# Tuning a minibinder against 5-formyltetrahydrofolate cyclo-ligase

The target is 5-formyltetrahydrofolate cyclo-ligase, an enzyme of folate metabolism, here from Acidaminococcaceae. The site spreads across helices, strands and loops and includes the end of the chain. It offers several acidic side chains, a few aromatic rings and stretches of exposed backbone.

Target sequence: METRSLTEEKHRIRCELKETAAVFSGSYVSEASSAVCEKVLQSGEFREASVIFGYLSFRNEISVDAVLEEALRLGKIVAVPWIVSRTEMKAARLETLENLPTDRYGIRTTPEPVALVKPETIDLILVPGAGFSARGHRMGRGAGFYDRFLAHAGGFRLGISCDRFLREEIPVDEYDQPVEALVTETKFIYCKGV

The binder is an 84-residue minibinder that meets this surface with three helices and a loop.

Starting sequence: MAEEARAYDRLLRARGDEWGPEDRKTIAFALRFLRGIAHNPDYLGSLIRKNRKEADKAVERFRSAGLDDLVEFLLRAYRYFESQ

Structure prediction before any mutation:
Amino acid sequence: METRSLTEEKHRIRCELKETAAVFSGSYVSEASSAVCEKVLQSGEFREASVIFGYLSFRNEISVDAVLEEALRLGKIVAVPWIVSRTEMKAARLETLENLPTDRYGIRTTPEPVALVKPETIDLILVPGAGFSARGHRMGRGAGFYDRFLAHAGGFRLGISCDRFLREEIPVDEYDQPVEALVTETKFIYCKGV
Amino acid sequence: MAEEARAYDRLLRARGDEWGPEDRKTIAFALRFLRGIAHNPDYLGSLIRKNRKEADKAVERFRSAGLDDLVEFLLRAYRYFESQ
């Protein structure tokens, strides 16, 4: 058995998953996003949530736009990431998905002035990631924003993924934050933990 | 026990002004635990074991806030889910 540092193992897996995502067709991403959103919208976790923390998808990420739009239509509070520094993100309230500004990289972002949502009030957290296991282990894209945010948020953690990002094992350390359930285009899995 | 957990979730949110920045991790744990009773009870043993410090702090903090019924509920629930 070759001994490999946790950092090296995580880097290798991220590269593999990034290569997998790079070949996704737009039609696949669109169809998978629709199926994922349908499953979230039919869940008790969505129905019972008053405050939802989502995200504004970038490139080939699974989109949760349909979930956020329905949440707004139902009068729920919707928040999305607002990047405060190189290491911190906060929850910023979003009142519409229409005509959002974009940052210098073309990623949709919240308009100013920013209205913050207290993380402890969030009921449902839609958590993106580069890879997931059925045990709830999660690998992010490397910046650690979600791991730091989740440590102080009280909501139910629903991982948003696709079937191709499900792995038997995800290497984690004590700072990596798991999810309690995950959804893909074909599955809704309640994780059992360790 | 899910209906009780929902009631305590509502109680903690209603008393949101009592929780300061130093309580953030503890309140986050408590809310995750209470919501997990309704939504994913099979995960709760793992949640307690991985977050023992915050689980204990939650009992202490809520006792100091006069929330004795919630404390009793949490201690009973911890014993139950840890035995699973």
């Amino acid at each position: 058995m070759e001994t490999r540092s946790l950092t090296e193992e995580k880097h290798r897996i991220r590269c593999e998953l990034k290569e997998t995502a790079a070949v996704f067709s737009g039609s696949y991403v669109s169809e998978a996003s629709s199926a994922v959103c349908e499953k979230v919208l039919q869940s008790g976790e969505f129905r019972e949530a008053s405050v939802i923390f989502g995200y504004l998808s970038f490139r080939n990420e699974i989109s949760v736009d349909a979930v956020l739009e329905e949440a707004l239509r139902l009068g729920k509070i919707v928040a999305v990431p607002w990047i405060v520094s190189r290491t911190e993100m906060k929850a910023a309230r979003l009142e519409t998905l229409e005509n959002l500004p974009t940052d210098r990289y073309g990623i949709r972002t919240t308009p100013e002035p920013v209205a913050l949502v207290k993380p402890e009030t969030i009921d449902l957290i839609l958590v993106p990631g580069a890879g997931f296991s059925a045990r709830g282990h999660r690998m992010g894209r490397g910046a650690g924003f979600y791991d730091r945010f989740l440590a102080h948020a009280g909501g139910f953690r629903l991982g948003i993924s696709c079937d191709r990002f499900l792995r038997e094992e995800i290497p984690v350390d004590e700072y990596d934050q798991p999810v309690e359930a995950l959804v893909t285009e074909t599955k809704f899995i309640y994780c059992k933990g360790v | 026990m899910a209906e009780e957990a929902r009631a305590y979730d509502r109680l903690l949110r209603a008393r949101g002004d009592e929780w300061g920045p130093e309580d953030r991790k503890t309140i986050a744990f408590a809310l995750r635990f209470l919501r997990g009773i309704a939504h994913n009870p099979d995960y709760l043993g793992s949640l307690i074991r991985k977050n023992r410090k915050e689980a204990d702090k939650a009992v202490e903090r809520f006792r100091s806030a006069g929330l004795d019924d919630l404390v009793e509920f949490l201690l009973r629930a911890y014993r139950y889910f840890e035995s699973q």

Every structure and effect here is computed rather than measured, with effects drawn from comparing predicted interfaces. Each round changes the parent, meaning the best design so far, and a variant takes over as parent only if it does better.

## Round 1: L31->A

L31->A is predicted to weaken binding greatly. In the parent, L31 on binder helix 2 rests against target E120 and G154, while the alanine variant has no reliable placement on the target. Alanine keeps only a methyl group, probably too little to fill that space.

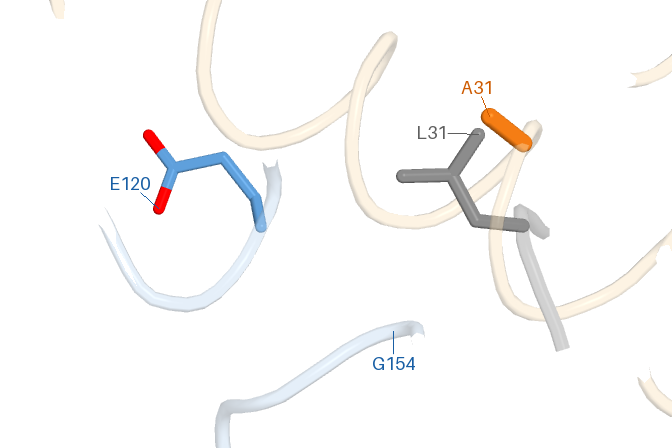
L31->A laid onto the parent's pose, with the old side chain in gray, the new one in orange and target E120 and G154 in blue. Each close-up shows one of several predicted models, with close polar atoms joined by dashes; the text goes by what most predictions agree on, which may be fewer bonds.

## Round 2: Y43->I

Y43->I is predicted to be very harmful. The tyrosine, on binder helix 3, lies across target E180, C191, K192 and G193. With isoleucine, no convincing complex forms. A broad, flat ring seems to cover these loops in a way that a compact, branched side chain cannot.

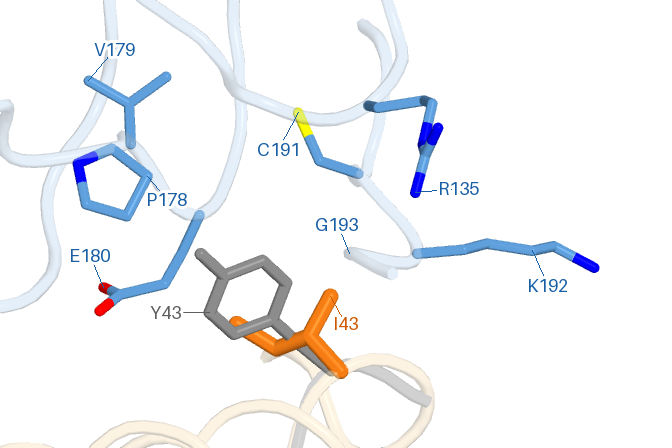
Y43->I laid onto the parent's pose, near target E180, C191, K192 and G193.

## Round 3: S46->W

The prediction for S46->W is weaker binding. S46, also on binder helix 3, touches target G193 and hydrogen bonds to the backbone of V194. Tryptophan contacts both and reaches target P178, but gives up the hydrogen bond. The added surface apparently does not repay that loss.

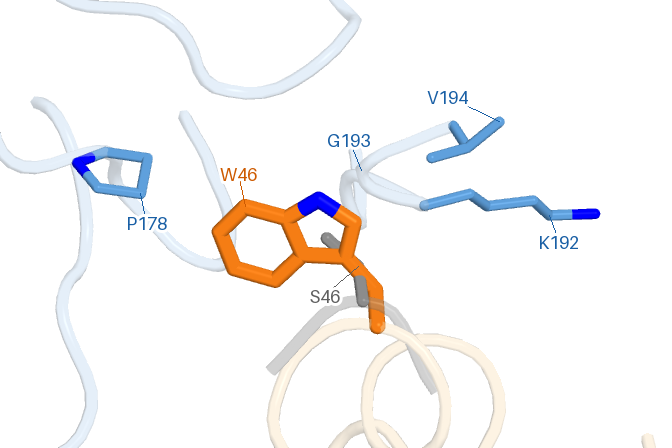
S46->W beside target P178, K192, G193 and V194.

## Round 4: R13->K and H39->R

Together, R13->K and H39->R are predicted to be harmful. On binder helix 1, lysine preserves the arginine's salt bridge to target D123. On helix 2, H39 hydrogen bonds to target E45 and E48, whereas R39 pairs with E48 and bonds to the D123 backbone.

Position 39 still touches target F156 but leaves E45, and binder N40 loses its own contact with F156. That rearrangement may be the cost, though this round cannot separate the two changes.

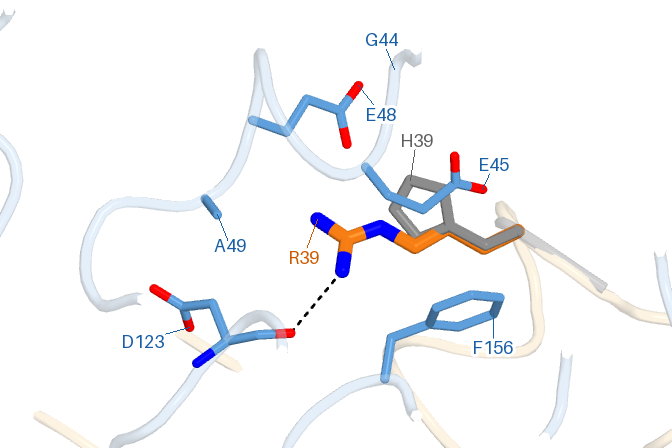
H39->R among target E45, E48, D123 and F156.

## Round 5: N40->E

N40->E is predicted to weaken binding sharply. From the loop between binder helices 2 and 3, N40 nestles against target F156 and Y190 and hydrogen bonds to the backbone of E180 and C191. The variant cannot be placed with confidence. Glutamate lacks the amide's hydrogen bond donor and would bring negative charge near target E180, and either could explain the result.

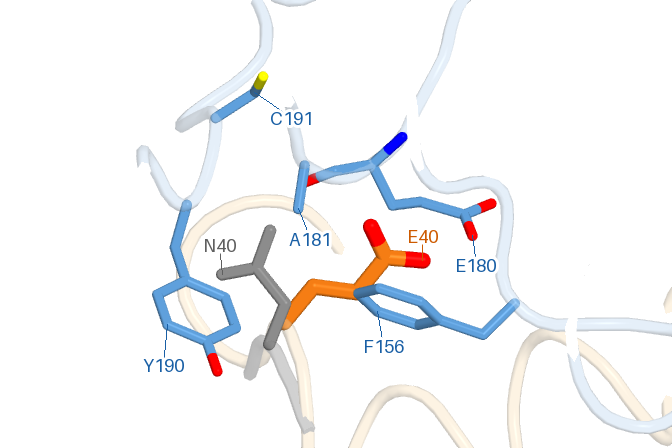
N40->E laid onto the parent's pose, with target F156, E180, Y190 and C191.

## Round 6: R6->S

A large loss in binding is predicted for R6->S. R6 on binder helix 1 makes a salt bridge with target E48, and with serine the binder's position becomes uncertain. A short, neutral side chain presumably has neither the reach nor the charge to hold this acidic spot.

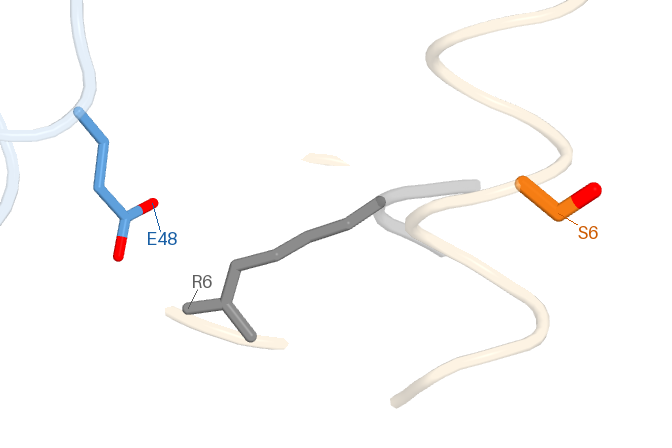
R6->S laid onto the parent's pose, opposite target E48.

## Round 7: A28->L

A28->L is predicted to be highly harmful. A28 on binder helix 2 sits against target H152 and A153, and the leucine variant finds no dependable fit. The helix probably passes too close to the target here to admit a bulky side chain.

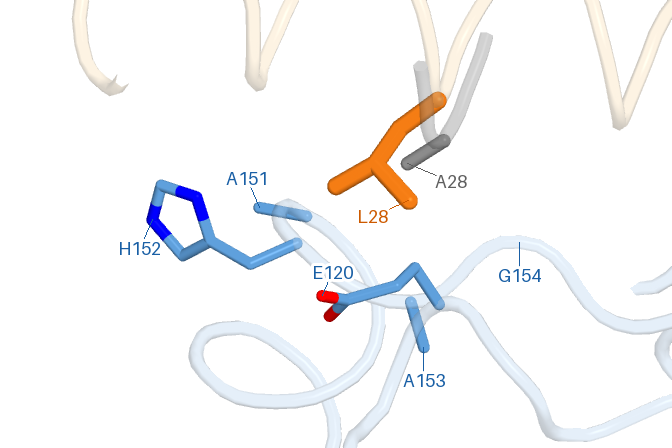
A28->L next to target E120, H152, A153 and G154.

## Round 8: K25->L and N40->I

Combining K25->L with N40->I is predicted to weaken binding severely. In the parent, K25 on binder helix 2 leans on target H152, while binder N40 bonds to the backbone of target E180 and C191. The variant yields no trustworthy complex. An isoleucine side chain cannot make those bonds, which is a plausible cause, but K25->L may contribute too.

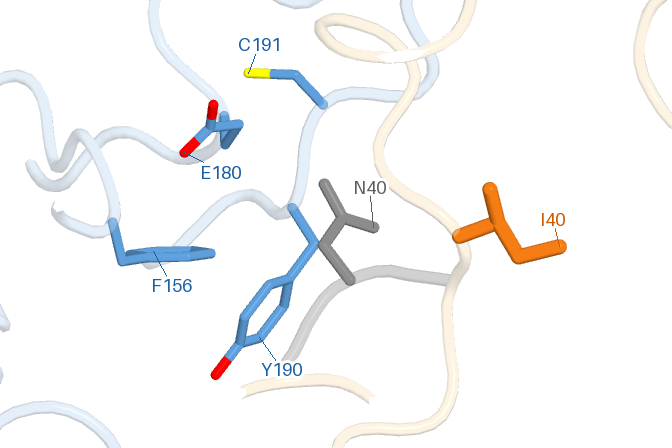
N40->I laid onto the parent's pose, with target F156, E180, Y190 and C191.

## Round 9: R35->V

R35->V is predicted to do great harm. R35 on binder helix 2 forms a salt bridge with target D123 and hydrogen bonds to the backbone of I122 and G154. With valine, the binding mode is unresolved. This short, nonpolar side chain likely leaves a polar patch without a partner.

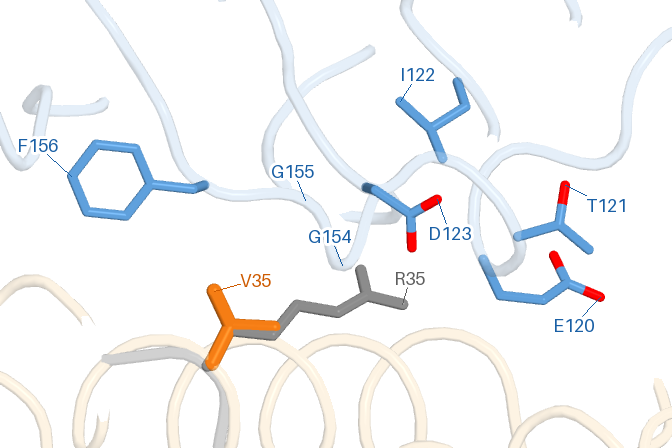
R35->V laid onto the parent's pose, near target I122, D123 and G154.

## Round 10: R24->S

R24->S is predicted to strengthen binding greatly, and the variant becomes the parent. On binder helix 2, arginine merely rests against target H152, whereas serine hydrogen bonds to it.

Other contacts shift as well. Binder R13 gains a bond to the backbone of target T121, binder K25 meets target A151, and binder R32 moves its packing from target G154 to E180. Binder R35 loses its bonds to the target backbone. A small polar residue may let the helix settle into a better overall position.

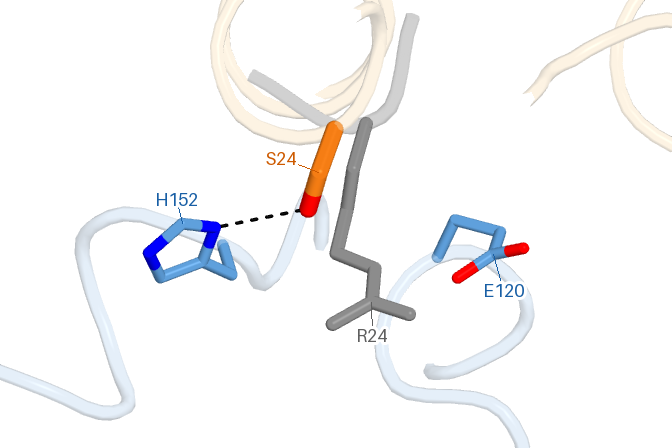
R24->S beside target E120 and H152.

## Round 11: R13->Q and H39->R

The pair R13->Q and H39->R is predicted to be very harmful. Glutamine only grazes target T121 and D123, giving up a backbone hydrogen bond and a salt bridge. Binder R39 replaces histidine's hydrogen bonds to target E45 and E48 with a salt bridge to E48, while binder R6 loses its own bridge to that residue.

The two arginines may compete for one carboxylate, and the missing charge at position 13 may also matter. Neither change is tested alone.

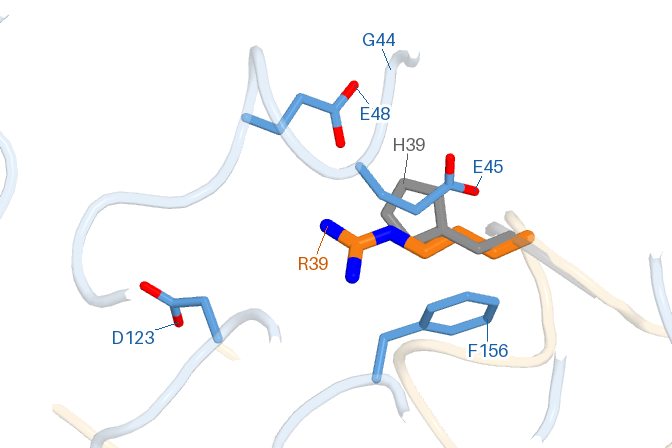
H39->R with target E45, E48, D123 and F156.

## Round 12: R13->K

On its own, R13->K is predicted to be helpful, and it joins S24 in the parent. Lysine keeps the salt bridge to target D123 and the contact with T121, though not the backbone hydrogen bond. Binder R35 and H39 gain packing against target G155 and E48 respectively, while binder L31 and R32 lose contacts with target G154.

These trades do not clearly explain the gain. The result does cast suspicion on H39->R in round 4, although the parent there is different.

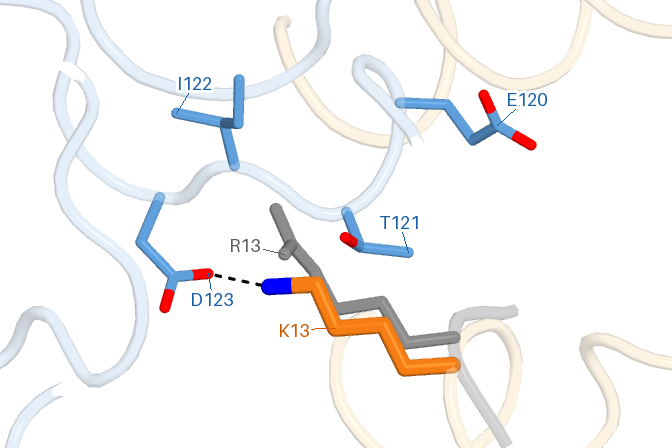
R13->K near target T121 and D123.

## Round 13: R35->H

Binding is predicted to weaken greatly with R35->H. The parent's arginine lies against target D123 and G155 and pairs with the aspartate's charge. The histidine variant has no well-defined position on the target. Histidine is shorter and mostly neutral, so it may compensate poorly in this parent, where binder D9 puts another negative charge near target D123.

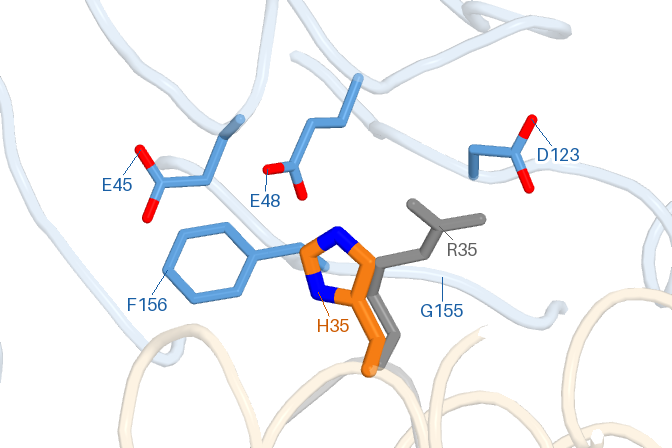
R35->H with target D123, G155 and F156.

## Round 14: D9->I and R35->H

Made together, D9->I and R35->H are predicted to strengthen binding, and both are carried forward. On binder helix 1, isoleucine hardly contacts target D123, but it removes the like charge beside it. Binder H35 now hydrogen bonds to target D123 and fits against G155 and F156. Binder L31 and R32 regain their contacts with target G154, and binder K13 bonds to the target T121 backbone, though binder H39 loses its hydrogen bond to target E48.

Only D9->I separates this variant from the previous one. A reasonable inference is that, with the repulsion gone, position 35 no longer needs a positive charge. Whether histidine beats arginine alongside I9 remains untested.

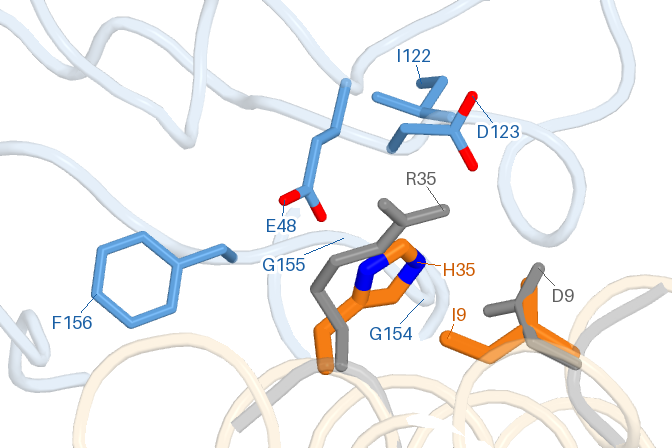
R35->H and D9->I around target D123, G154, G155 and F156.

## Round 15: A28->G

A28->G is predicted to be harmless but no real help, so the parent keeps alanine. Glycine retains only faint contact with target H152 and A153, and binder L31 and R32 lose their contacts with target G154. A new hydrogen bond from the backbone of binder G16 to target K118 may offset this. Set beside A28->L, the result suggests that this position tolerates shrinking much better than growing.

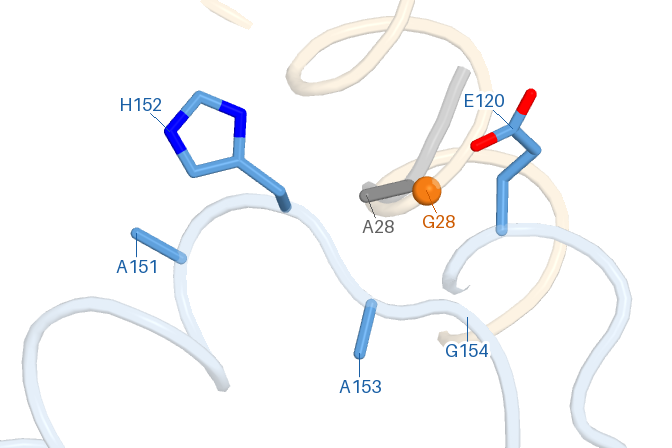
A28->G next to target E120, H152, A153 and G154.

## The final design

The best design is the one from round 14, carrying D9->I, R13->K, R24->S and R35->H. It is predicted to bind far better than the start, and its interface is modelled with confidence.

Final sequence: MAEEARAYIRLLKARGDEWGPEDSKTIAFALRFLHGIAHNPDYLGSLIRKNRKEADKAVERFRSAGLDDLVEFLLRAYRYFESQ

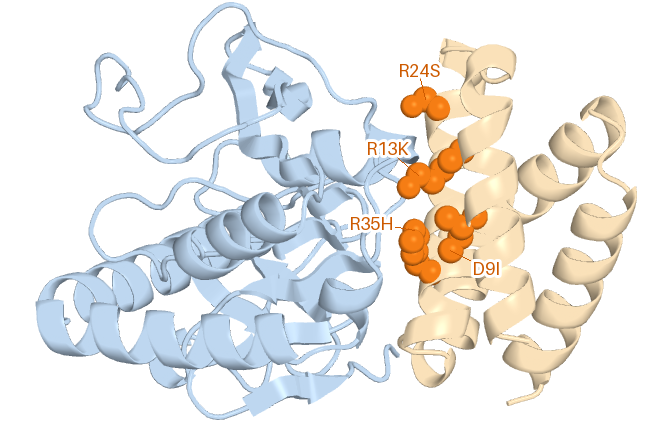
The final complex, with the target in pale blue, the binder in pale orange and the side chains that differ from the start as orange spheres.

## What this target wants

The predictions favor positive charge on binder helix 1, with R6 facing target E48 and K13 facing target D123. Nearby, they favor an uncharged residue at binder position 9 and a hydrogen bond donor at 35. Histidine serves there only once binder D9 is replaced.

Along binder helix 2, the preference is for a small polar residue at 24 to bond with target H152, a small one at 28, and leucine's bulk at 31 against target E120 and G154. Toward the end of the target chain, the predictions favor the binder's N40 amide and S46 hydroxyl for bonding to exposed backbone, with the Y43 ring covering the loops.

The binder substitutions they argue against are bulk at 28 or 46, a trimmed side chain at 6 or 31, valine at 35, glutamate at 40 and isoleucine at 43. Arginine at 39 and isoleucine at 40 also look unfavorable, though each appears only alongside another change.